The starting design is a 116-residue nanobody with no well-defined position on its target, a YlmC/YmxH family sporulation protein from Eubacteriales. All structures and binding outcomes described here are computed, not measured.

Target sequence: MVRSSELKQMEVVDVTDGKRLGMIKDLEIDLKQGKIISIVVPAPGNFFSLLLKEKVIVIPWDKIVTIGEDVILVNTEGMHISPR

Starting nanobody: QVQLVESGGGLVQPGGRLRLSCAASGFPDGYDILQWYRQSPGTERELVAAIDIEDGKTDYGDSVKGRFTISRDNAKTTVYLEMNSLKPEDTATYYCSALLGTNEYWGRGTQVTVSS

Predicted starting complex, target first:
């Protein structure tokens, strides 16, 4: 049993390259089914600030590899940066 | 599978111009952002220009603003850096970098030398 506040304190790590993506910024929820369908993390900070300001990566739930105690492992292969 | 190939570098006199190309392959669903970096010996890598492939928005480093233009072809497989009014301080190895989500891909670089 995990509260959303606890989930948002977990660090997201990308298994494709071991990069730390930061903390969960938001969740996408299907209200009809009551299911979390995606987690939202900040885009990486190595771009020009104006192009990346407030951009995010939306990671579908099925791309989560493992949920540990303090770390969520995800596979971001093929995912795109989203406006936010 | 992913491959980025820079071309168009060379030796040019001050005030001259060059056009760099970055040909990208191995992205079946495209990529998000293409960036040009440059690095001179003994310095840190400098971000020169970037383009968001989806919406076409661009940004430039202050040192090149007004002189350099980044653009993409219609197929979005090649990104160009038009470099005008070149100065000796623009001498560097220029690298293209493509971002797809959190994944960063790099080319091998092309040398630009601005000298009289």
């Amino acid at each position: 049993m995990v509260r959303s506040s606890e989930l948002k304190q977990m660090e997201v790590v990308d298994v494709t390259d071991g990069k730390r993506l930061g903390m969960i910024k938001d969740l996408e929820i299907d209200l009809k089914q009551g299911k979390i369908i995606s987690i939202v993390v900040p885009a990486p900070g190595n771009f020009f600030s104006l192009l990346l300001k407030e951009k995010v990566i939306v990671i579908p739930w099925d791309k989560i590899v493992t949920i540990g105690e303090d770390v969520i492992l995800v596979n971001t292969e093929g995912m795109h940066i989203s406006p936010r | 599978q992913v491959q980025l190939v820079e071309s168009g570098g060379g030796l040019v006199q001050p005030g001259g111009r060059l056009r760099l190309s970055c040909a990208a392959s191995g992205f079946p669903d495209g990529y998000d952002i293409l960036q040009w970096y440059r690095q001179s010996p003994g310095t840190e890598r400098e971000l020169v220009a970037a383009i968001d492939i989806e919406d076409g928005k661009t940004d430039y480093g202050d040192s090149v603003k007004g002189r350099f233009t980044i653009s993409r072809d219609n197929a979005k497989t090649t990104v160009y850096l038009e470099m005008n009014s070149l100065k000796p301080e623009d001498t560097a190895t220029y690298y293209c970098s493509a971002l797809l989500g959190t994944n960063e891909y790099w080319g091998r670089g092309t040398q630009v030398t601005v000298s009289s």

Residues are numbered sequentially along each chain, not by an antibody convention. Every change is in the binder.

## Mutant 1: a charge reversal in CDR2

Lys57Glu scores above the starting design and becomes the working design. The nanobody now settles into a defined pose, yet Glu57 makes no consistent contact with the target, so direct contacts do not explain the gain. A longer-range electrostatic effect is possible.

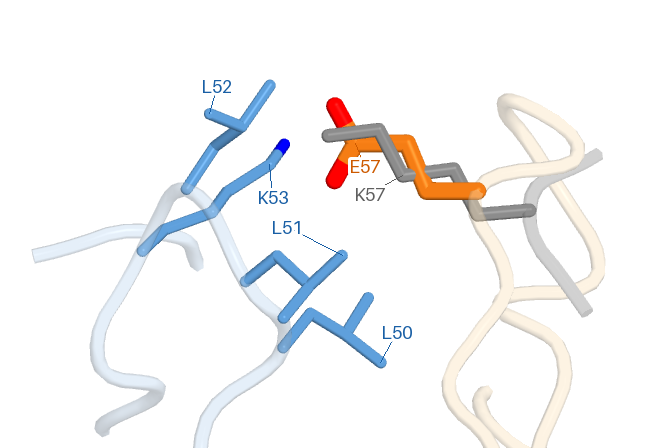
Lys57Glu near target Leu50, Leu51, Leu52 and Lys53, with the old side chain gray, the new one orange and the target's residues blue. Each close-up shows one of several predicted models, with close polar atoms joined by dashes; the description keeps to bonds found in a majority of the models.

## Mutant 2: CDR1 and CDR2 together

With Asp32Gln, Gln35Leu, Ala50Trp and Asp59Asn, the nanobody scores far below the working design and loses its defined pose. Binder Asp32 normally hydrogen-bonds to target His80 and the backbone of Ile81, while binder Asp59 lies against target Leu50 and Leu51. The other two positions have no regular partner. Losing the aspartates may matter, but so may the bulk of tryptophan.

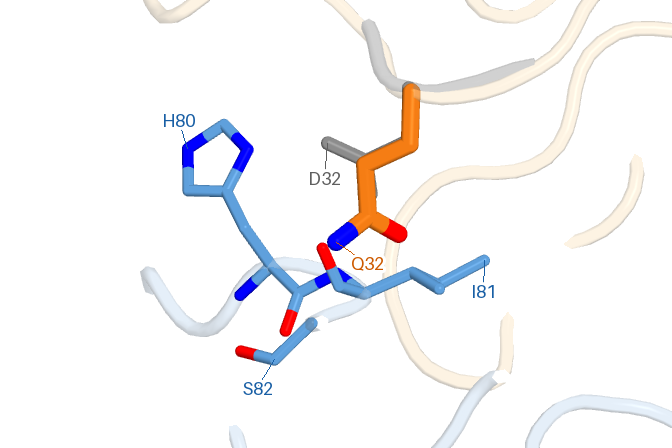
Asp32Gln, superimposed on the working design's pose, with target His80, Ile81 and Ser82.

## Mutant 3: leucine at 102

Thr102Leu, in CDR3, is a poorer predicted binder than the working design. The threonine hydrogen-bonds to target Asp14 and Thr76, bonds through its backbone to Lys19, and rests against Leu21, Ile57 and Thr76. Leucine has no hydroxyl and apparently offers too little in exchange, leaving the pose uncertain.

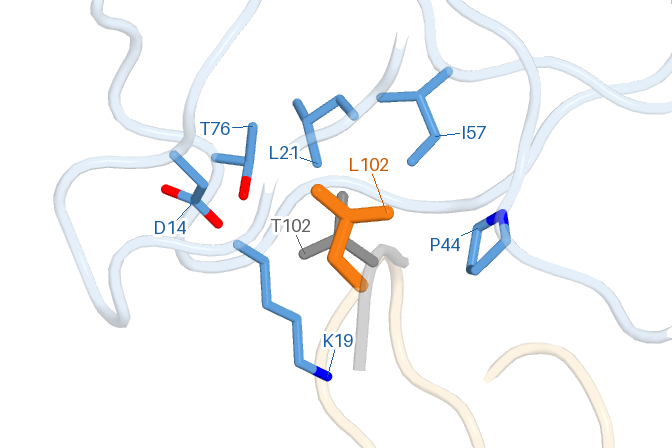
Thr102Leu among target Asp14, Lys19, Leu21, Pro44, Ile57 and Thr76.

## Mutant 4: all three loops

The combination of Asp32Gly, Asp55Ile, Gly101Asn and Thr102Val scores far below the working design and cannot be placed reliably. Valine keeps threonine's shape without its hydroxyl, and glycine removes the side chain that engages target His80. Binder Gly101 lies close to the target and may have little room to grow, whereas Asp55 has no steady partner. No single change can be blamed.

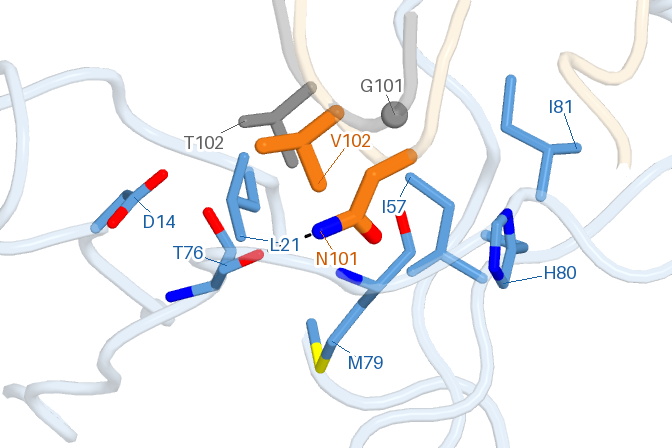
Thr102Val and Gly101Asn with target Asp14, Leu21, Ile57, Thr76 and Met79 to Ile81.

## Mutant 5: position 32 and CDR3

Asp32Leu, Leu100Tyr, Thr102Met and Asn103Glu make a much poorer predicted binder, with no settled pose. In the working design, Leu100 leans on target His80, and Asn103 only grazes target Asp17 and Lys19. The hydrogen-bonding side chains at binder positions 32 and 102 again disappear together, a plausible cause that this mutant cannot isolate.

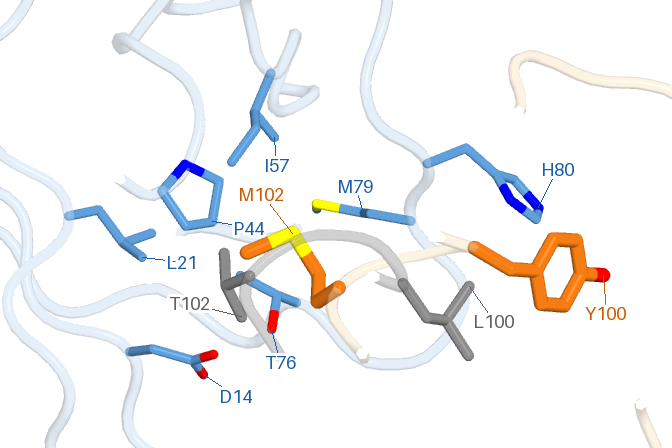
Thr102Met and Leu100Tyr with target Asp14, Leu21, Ile57, Thr76 and His80.

## Mutant 6: positions 30, 57, 99 and 100

Together, Gly30His, Glu57Arg, Leu99Pro and Leu100Ile score far below the working design. Beforehand, binder Leu99 and Leu100 cover target Ile81 and His80 respectively, and binder Gly30 brushes the same histidine; afterwards there is no dependable pose. Proline may distort CDR3, and arginine restores the positive charge that position 57 has in the starting design.

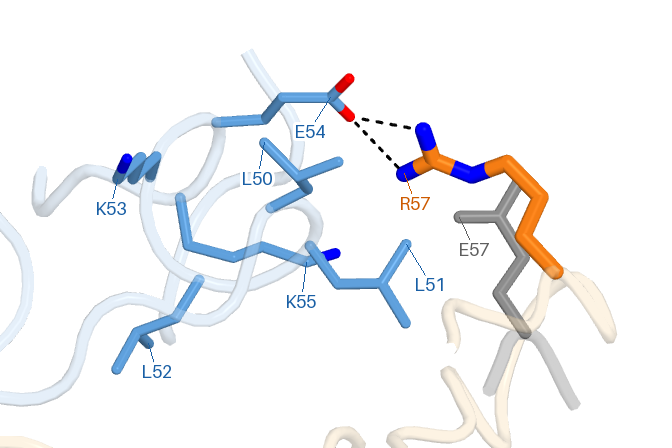
Glu57Arg beside the target stretch from Leu50 to Lys55.

## Mutant 7: phenylalanine at 35

Gln35Phe scores about level with the working design and is not kept. Where the CDR1 glutamine has no lasting contact, the ring reaches target Phe47 and Ser49. Elsewhere, backbone hydrogen bonds form to target Met79 and His80, and binder Glu104 pairs with target Lys19. However, binder Asp52 loses its salt bridge to target Lys55, and binder Thr102 its packing against target Thr76. Gains and losses seem to cancel.

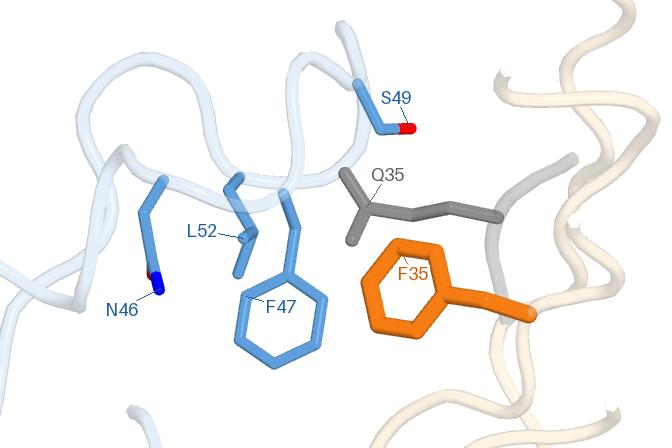
Gln35Phe with target Asn46, Phe47, Ser49 and Leu52.

## Mutant 8: phenylalanine at 102

Thr102Phe scores far above the working design and is carried forward alongside Lys57Glu. The hydrogen bonds to target Asp14 and Thr76 go, but the backbone bond to Lys19 stays. The ring still meets target Leu21, Ile57 and Thr76, and now extends to Val41 and Ile59 on the target's strands. A large, flat side chain probably fills this hydrophobic pocket well enough to repay the lost hydroxyl, as leucine does not.

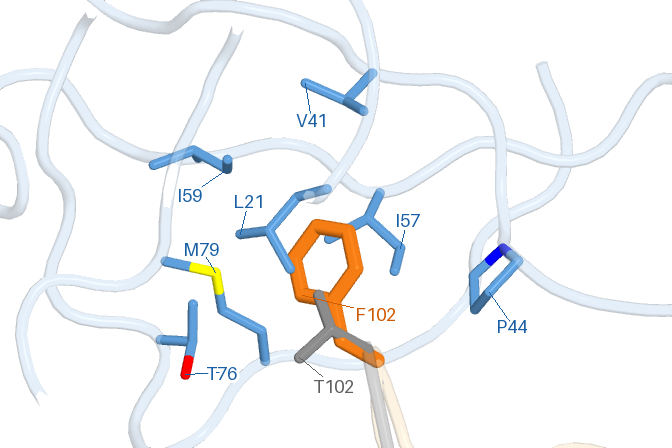
Thr102Phe among target Leu21, Val41, Pro44, Ile57, Ile59, Thr76 and Met79.

## Mutant 9: tyrosine at 52

Asp52Tyr, in CDR2, scores far below the new working design. The aspartate's salt bridge to target Lys55 gives way to glancing contacts with target Leu51, Ile81 and Pro83, and the pose shifts. Binder Ile33, Asp59 and Leu99 also lose contacts along the target's Leu50 to Lys55 stretch. New contacts with target Phe47, Met79 and His80 do not compensate, suggesting that the charge pair helps hold the nanobody in register.

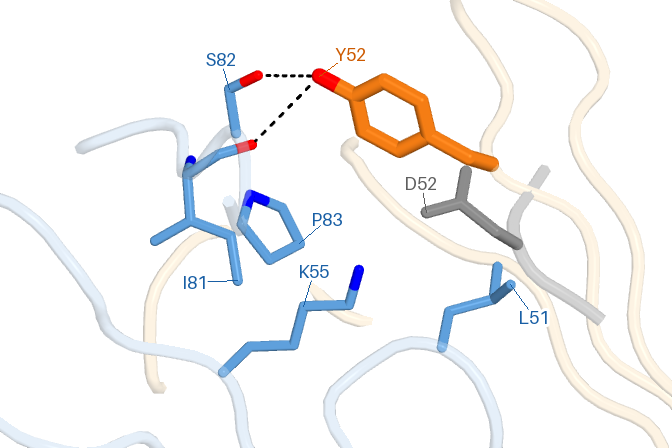
Asp52Tyr with target Leu51, Lys55, Ile81, Ser82 and Pro83.

## Mutant 10: valine at 51

Ile51Val is neither a better nor a poorer predicted binder, and the working design keeps isoleucine. Both residues only skim target Leu51, so the missing carbon presumably has little to do at the interface.

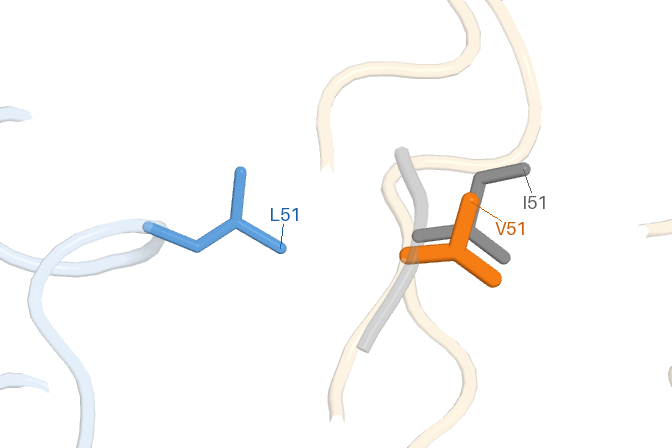
Ile51Val next to target Leu51.

## Mutant 11: threonine at 33

The CDR1 change Ile33Thr scores far below the working design. Isoleucine nestles against target Leu51, Leu52 and Lys55, whereas with threonine no clear pose emerges. Both side chains branch at the same carbon, so the loss probably reflects a smaller, polar group facing a largely greasy surface.

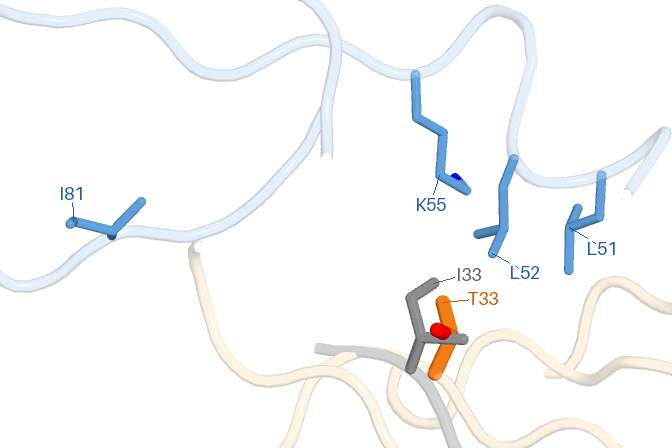
Ile33Thr with target Leu51, Leu52, Lys55 and Ile81.

## Mutant 12: along CDR2

A much poorer predicted binder results from Ala50Tyr, Ile51Leu, Glu57Met and Asp59Ser, and its placement is uncertain. In the working design, Glu57 now forms a salt bridge with target Lys55, Asp59 hydrogen-bonds to the backbone of target Leu50, and both lie against target Leu51. Binder positions 50 and 51 touch only lightly. Removing both acids could be costly, as could crowding by tyrosine.

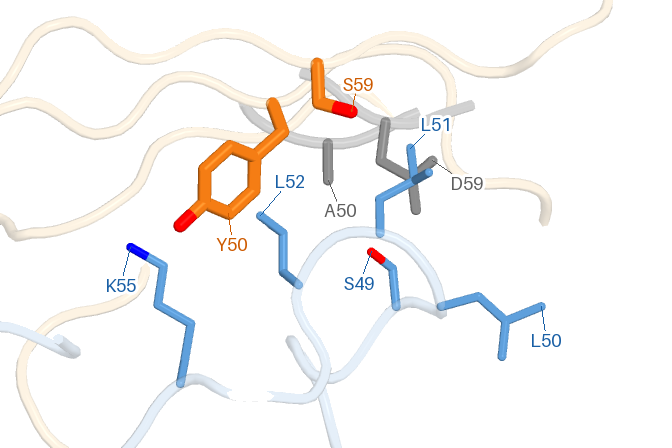
Asp59Ser and Ala50Tyr with target Ser49 to Leu52 and Lys55.

## Mutant 13: positions 30, 32, 52 and 57

Gly30His, Asp32Arg, Asp52Met and Glu57Tyr jointly score far below the working design, with no convincing pose. The first two alter residues facing target His80, and the others remove the carboxylates paired with target Lys55. Disturbing both polar sites at once probably explains the drop, though their shares are unknown.

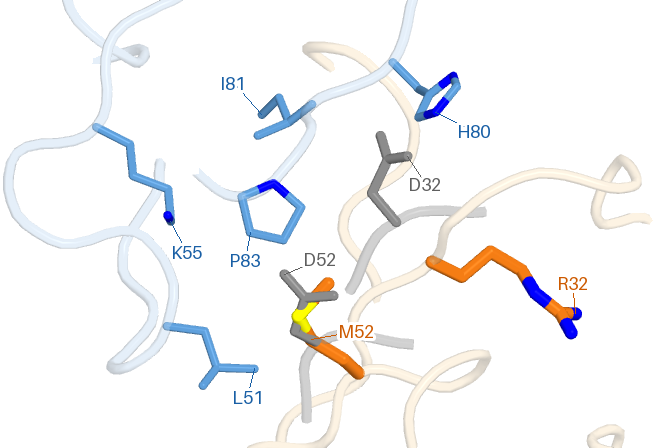
Asp52Met and Asp32Arg with target Leu51, Lys55, His80, Ile81 and Pro83.

## Mutant 14: positions 32, 51, 57 and 100

The mutant carrying Asp32Glu, Ile51Val, Glu57Gln and Leu100Tyr also scores far below the working design and has no reliable pose. Ile51Val is neutral alone, so suspicion falls on the others. Glutamate may be too long to reproduce aspartate's bonds to target His80 and Ile81, glutamine cannot form the salt bridge to target Lys55, and tyrosine adds bulk where leucine meets the histidine.

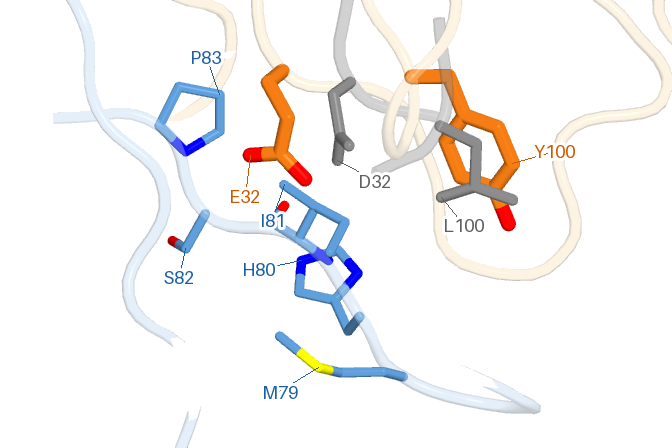
Asp32Glu and Leu100Tyr beside target Met79 to Pro83.

## Mutant 15: positions 30, 34, 51 and 58

Gly30Gln, Leu34Val, Ile51Met and Thr58Asn give a better predicted binder, and all four enter the working design. Their own contacts do not explain it: position 30 still grazes target His80, 51 and 58 still graze target Leu51, and 34 has no steady contact.

The differences lie nearby. Binder Asp29 gains a hydrogen bond and packing with target His80, binder Ile33 trades target Leu52 and Lys55 for Phe47, and framework Leu47 leaves target Ser49. The loops may be settling differently, but no one change can take the credit.

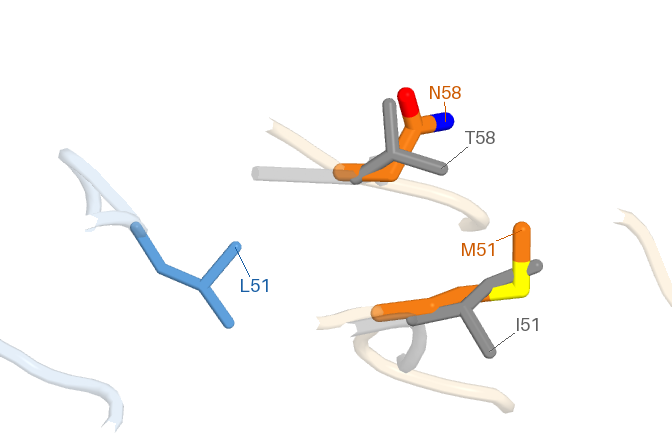
Ile51Met and Thr58Asn next to target Leu51.

## Mutant 16: CDR1 and CDR3 together

With Asp32Asn, Ile33Arg, Leu99Gly and Gly101Gln, the design scores far below the working design and its pose becomes indeterminate. Binder Ile33 and Leu99 both sit against target Phe47 and Ile81, so a charge at one and a gap at the other probably break up that hydrophobic cluster. Neutralising position 32 beside target His80 and enlarging position 101 may add to the loss.

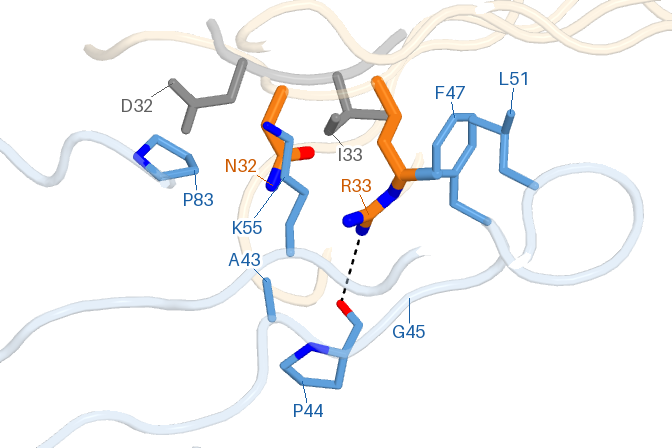
Ile33Arg and Asp32Asn with target Ala43 to Gly45, Phe47, Lys55 and Pro83.

## Mutant 17: CDR2 and position 99

Ala50Lys, Asp52Tyr, Glu57Arg and Leu99Ile yield a much poorer predicted binder that finds no firm position. Asp52Tyr is already damaging alone in an earlier design. In addition, arginine replaces a glutamate that pairs with target Lys55 and hydrogen-bonds to the backbone of Leu52 and Lys53, while the new lysine would face target Leu50 and Leu51. Any effect of Leu99Ile beside target Phe47 and Ile81 is hidden among these.

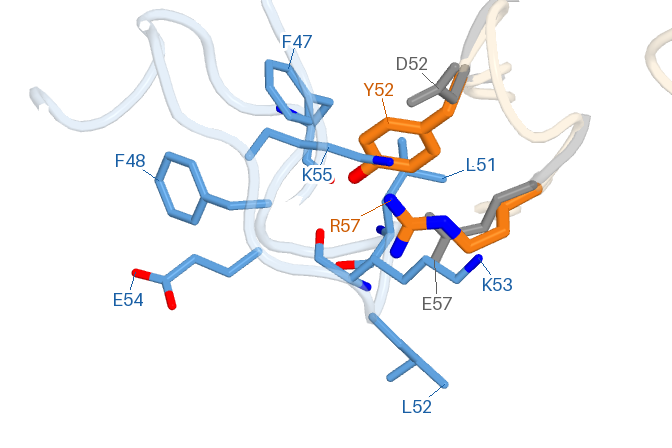
Glu57Arg and Asp52Tyr, superimposed on the working design's pose, with target Phe47, Phe48 and Leu51 to Lys55.

## Mutant 18: returning to 102

Phe102Leu scores far below the working design. The ring contacts target Leu21, Val41, Pro44, Ile57, Ile59 and Thr76, and with leucine the nanobody can no longer be placed with confidence. As with Thr102Leu, hydrophobicity alone seems insufficient; the pocket appears to reward the ring's reach and shape.

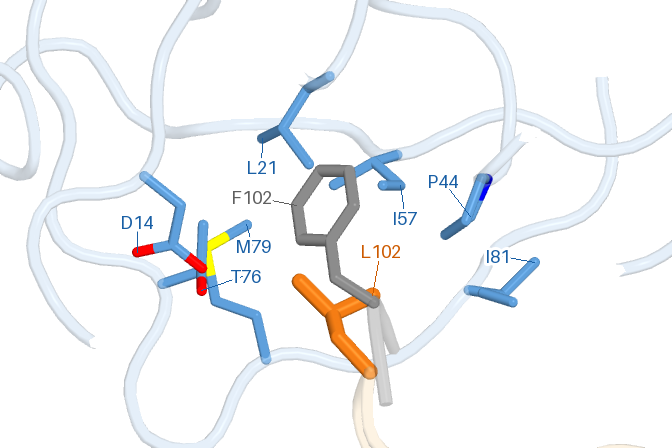
Phe102Leu among target Asp14, Leu21, Pro44, Ile57, Thr76, Met79 and Ile81.

## What the target wants

The best design is mutant 15, which carries Gly30Gln, Leu34Val, Ile51Met, Lys57Glu, Thr58Asn and Thr102Phe. It scores far above the start, and its interface is predicted with confidence.

Final nanobody: QVQLVESGGGLVQPGGRLRLSCAASGFPDQYDIVQWYRQSPGTERELVAAMDIEDGENDYGDSVKGRFTISRDNAKTTVYLEMNSLKPEDTATYYCSALLGFNEYWGRGTQVTVSS

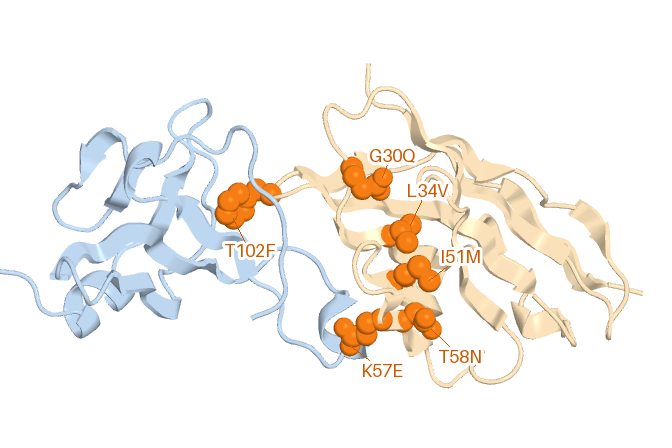
The final complex, with the target pale blue, the binder pale orange and the side chains that differ from the start as orange spheres.

The predictions favor phenylalanine at binder position 102, reaching the pocket around target Leu21, Val41, Ile57 and Ile59. They also favor hydrophobic side chains at 33 and 99 against target Phe47 and Ile81, and acids at 52 and 57 facing target Lys55, joined in the final model by binder Asp55. Target His80 is held by binder Asp29, Asp32 and Leu100. Single changes support the preferences at 33, 52, 57 and 102; the rest depend on modelled contacts and, for 32, 99 and 100, combined changes.

The predictions argue against leucine at 102, a polar residue at 33, tyrosine at 52 and positive charge at 57, and every combination that replaces Asp32 fares badly. Lightly engaged positions such as 30, 51 and 58 leave more freedom, but an added contact, as with phenylalanine at 35, need not help when others are lost.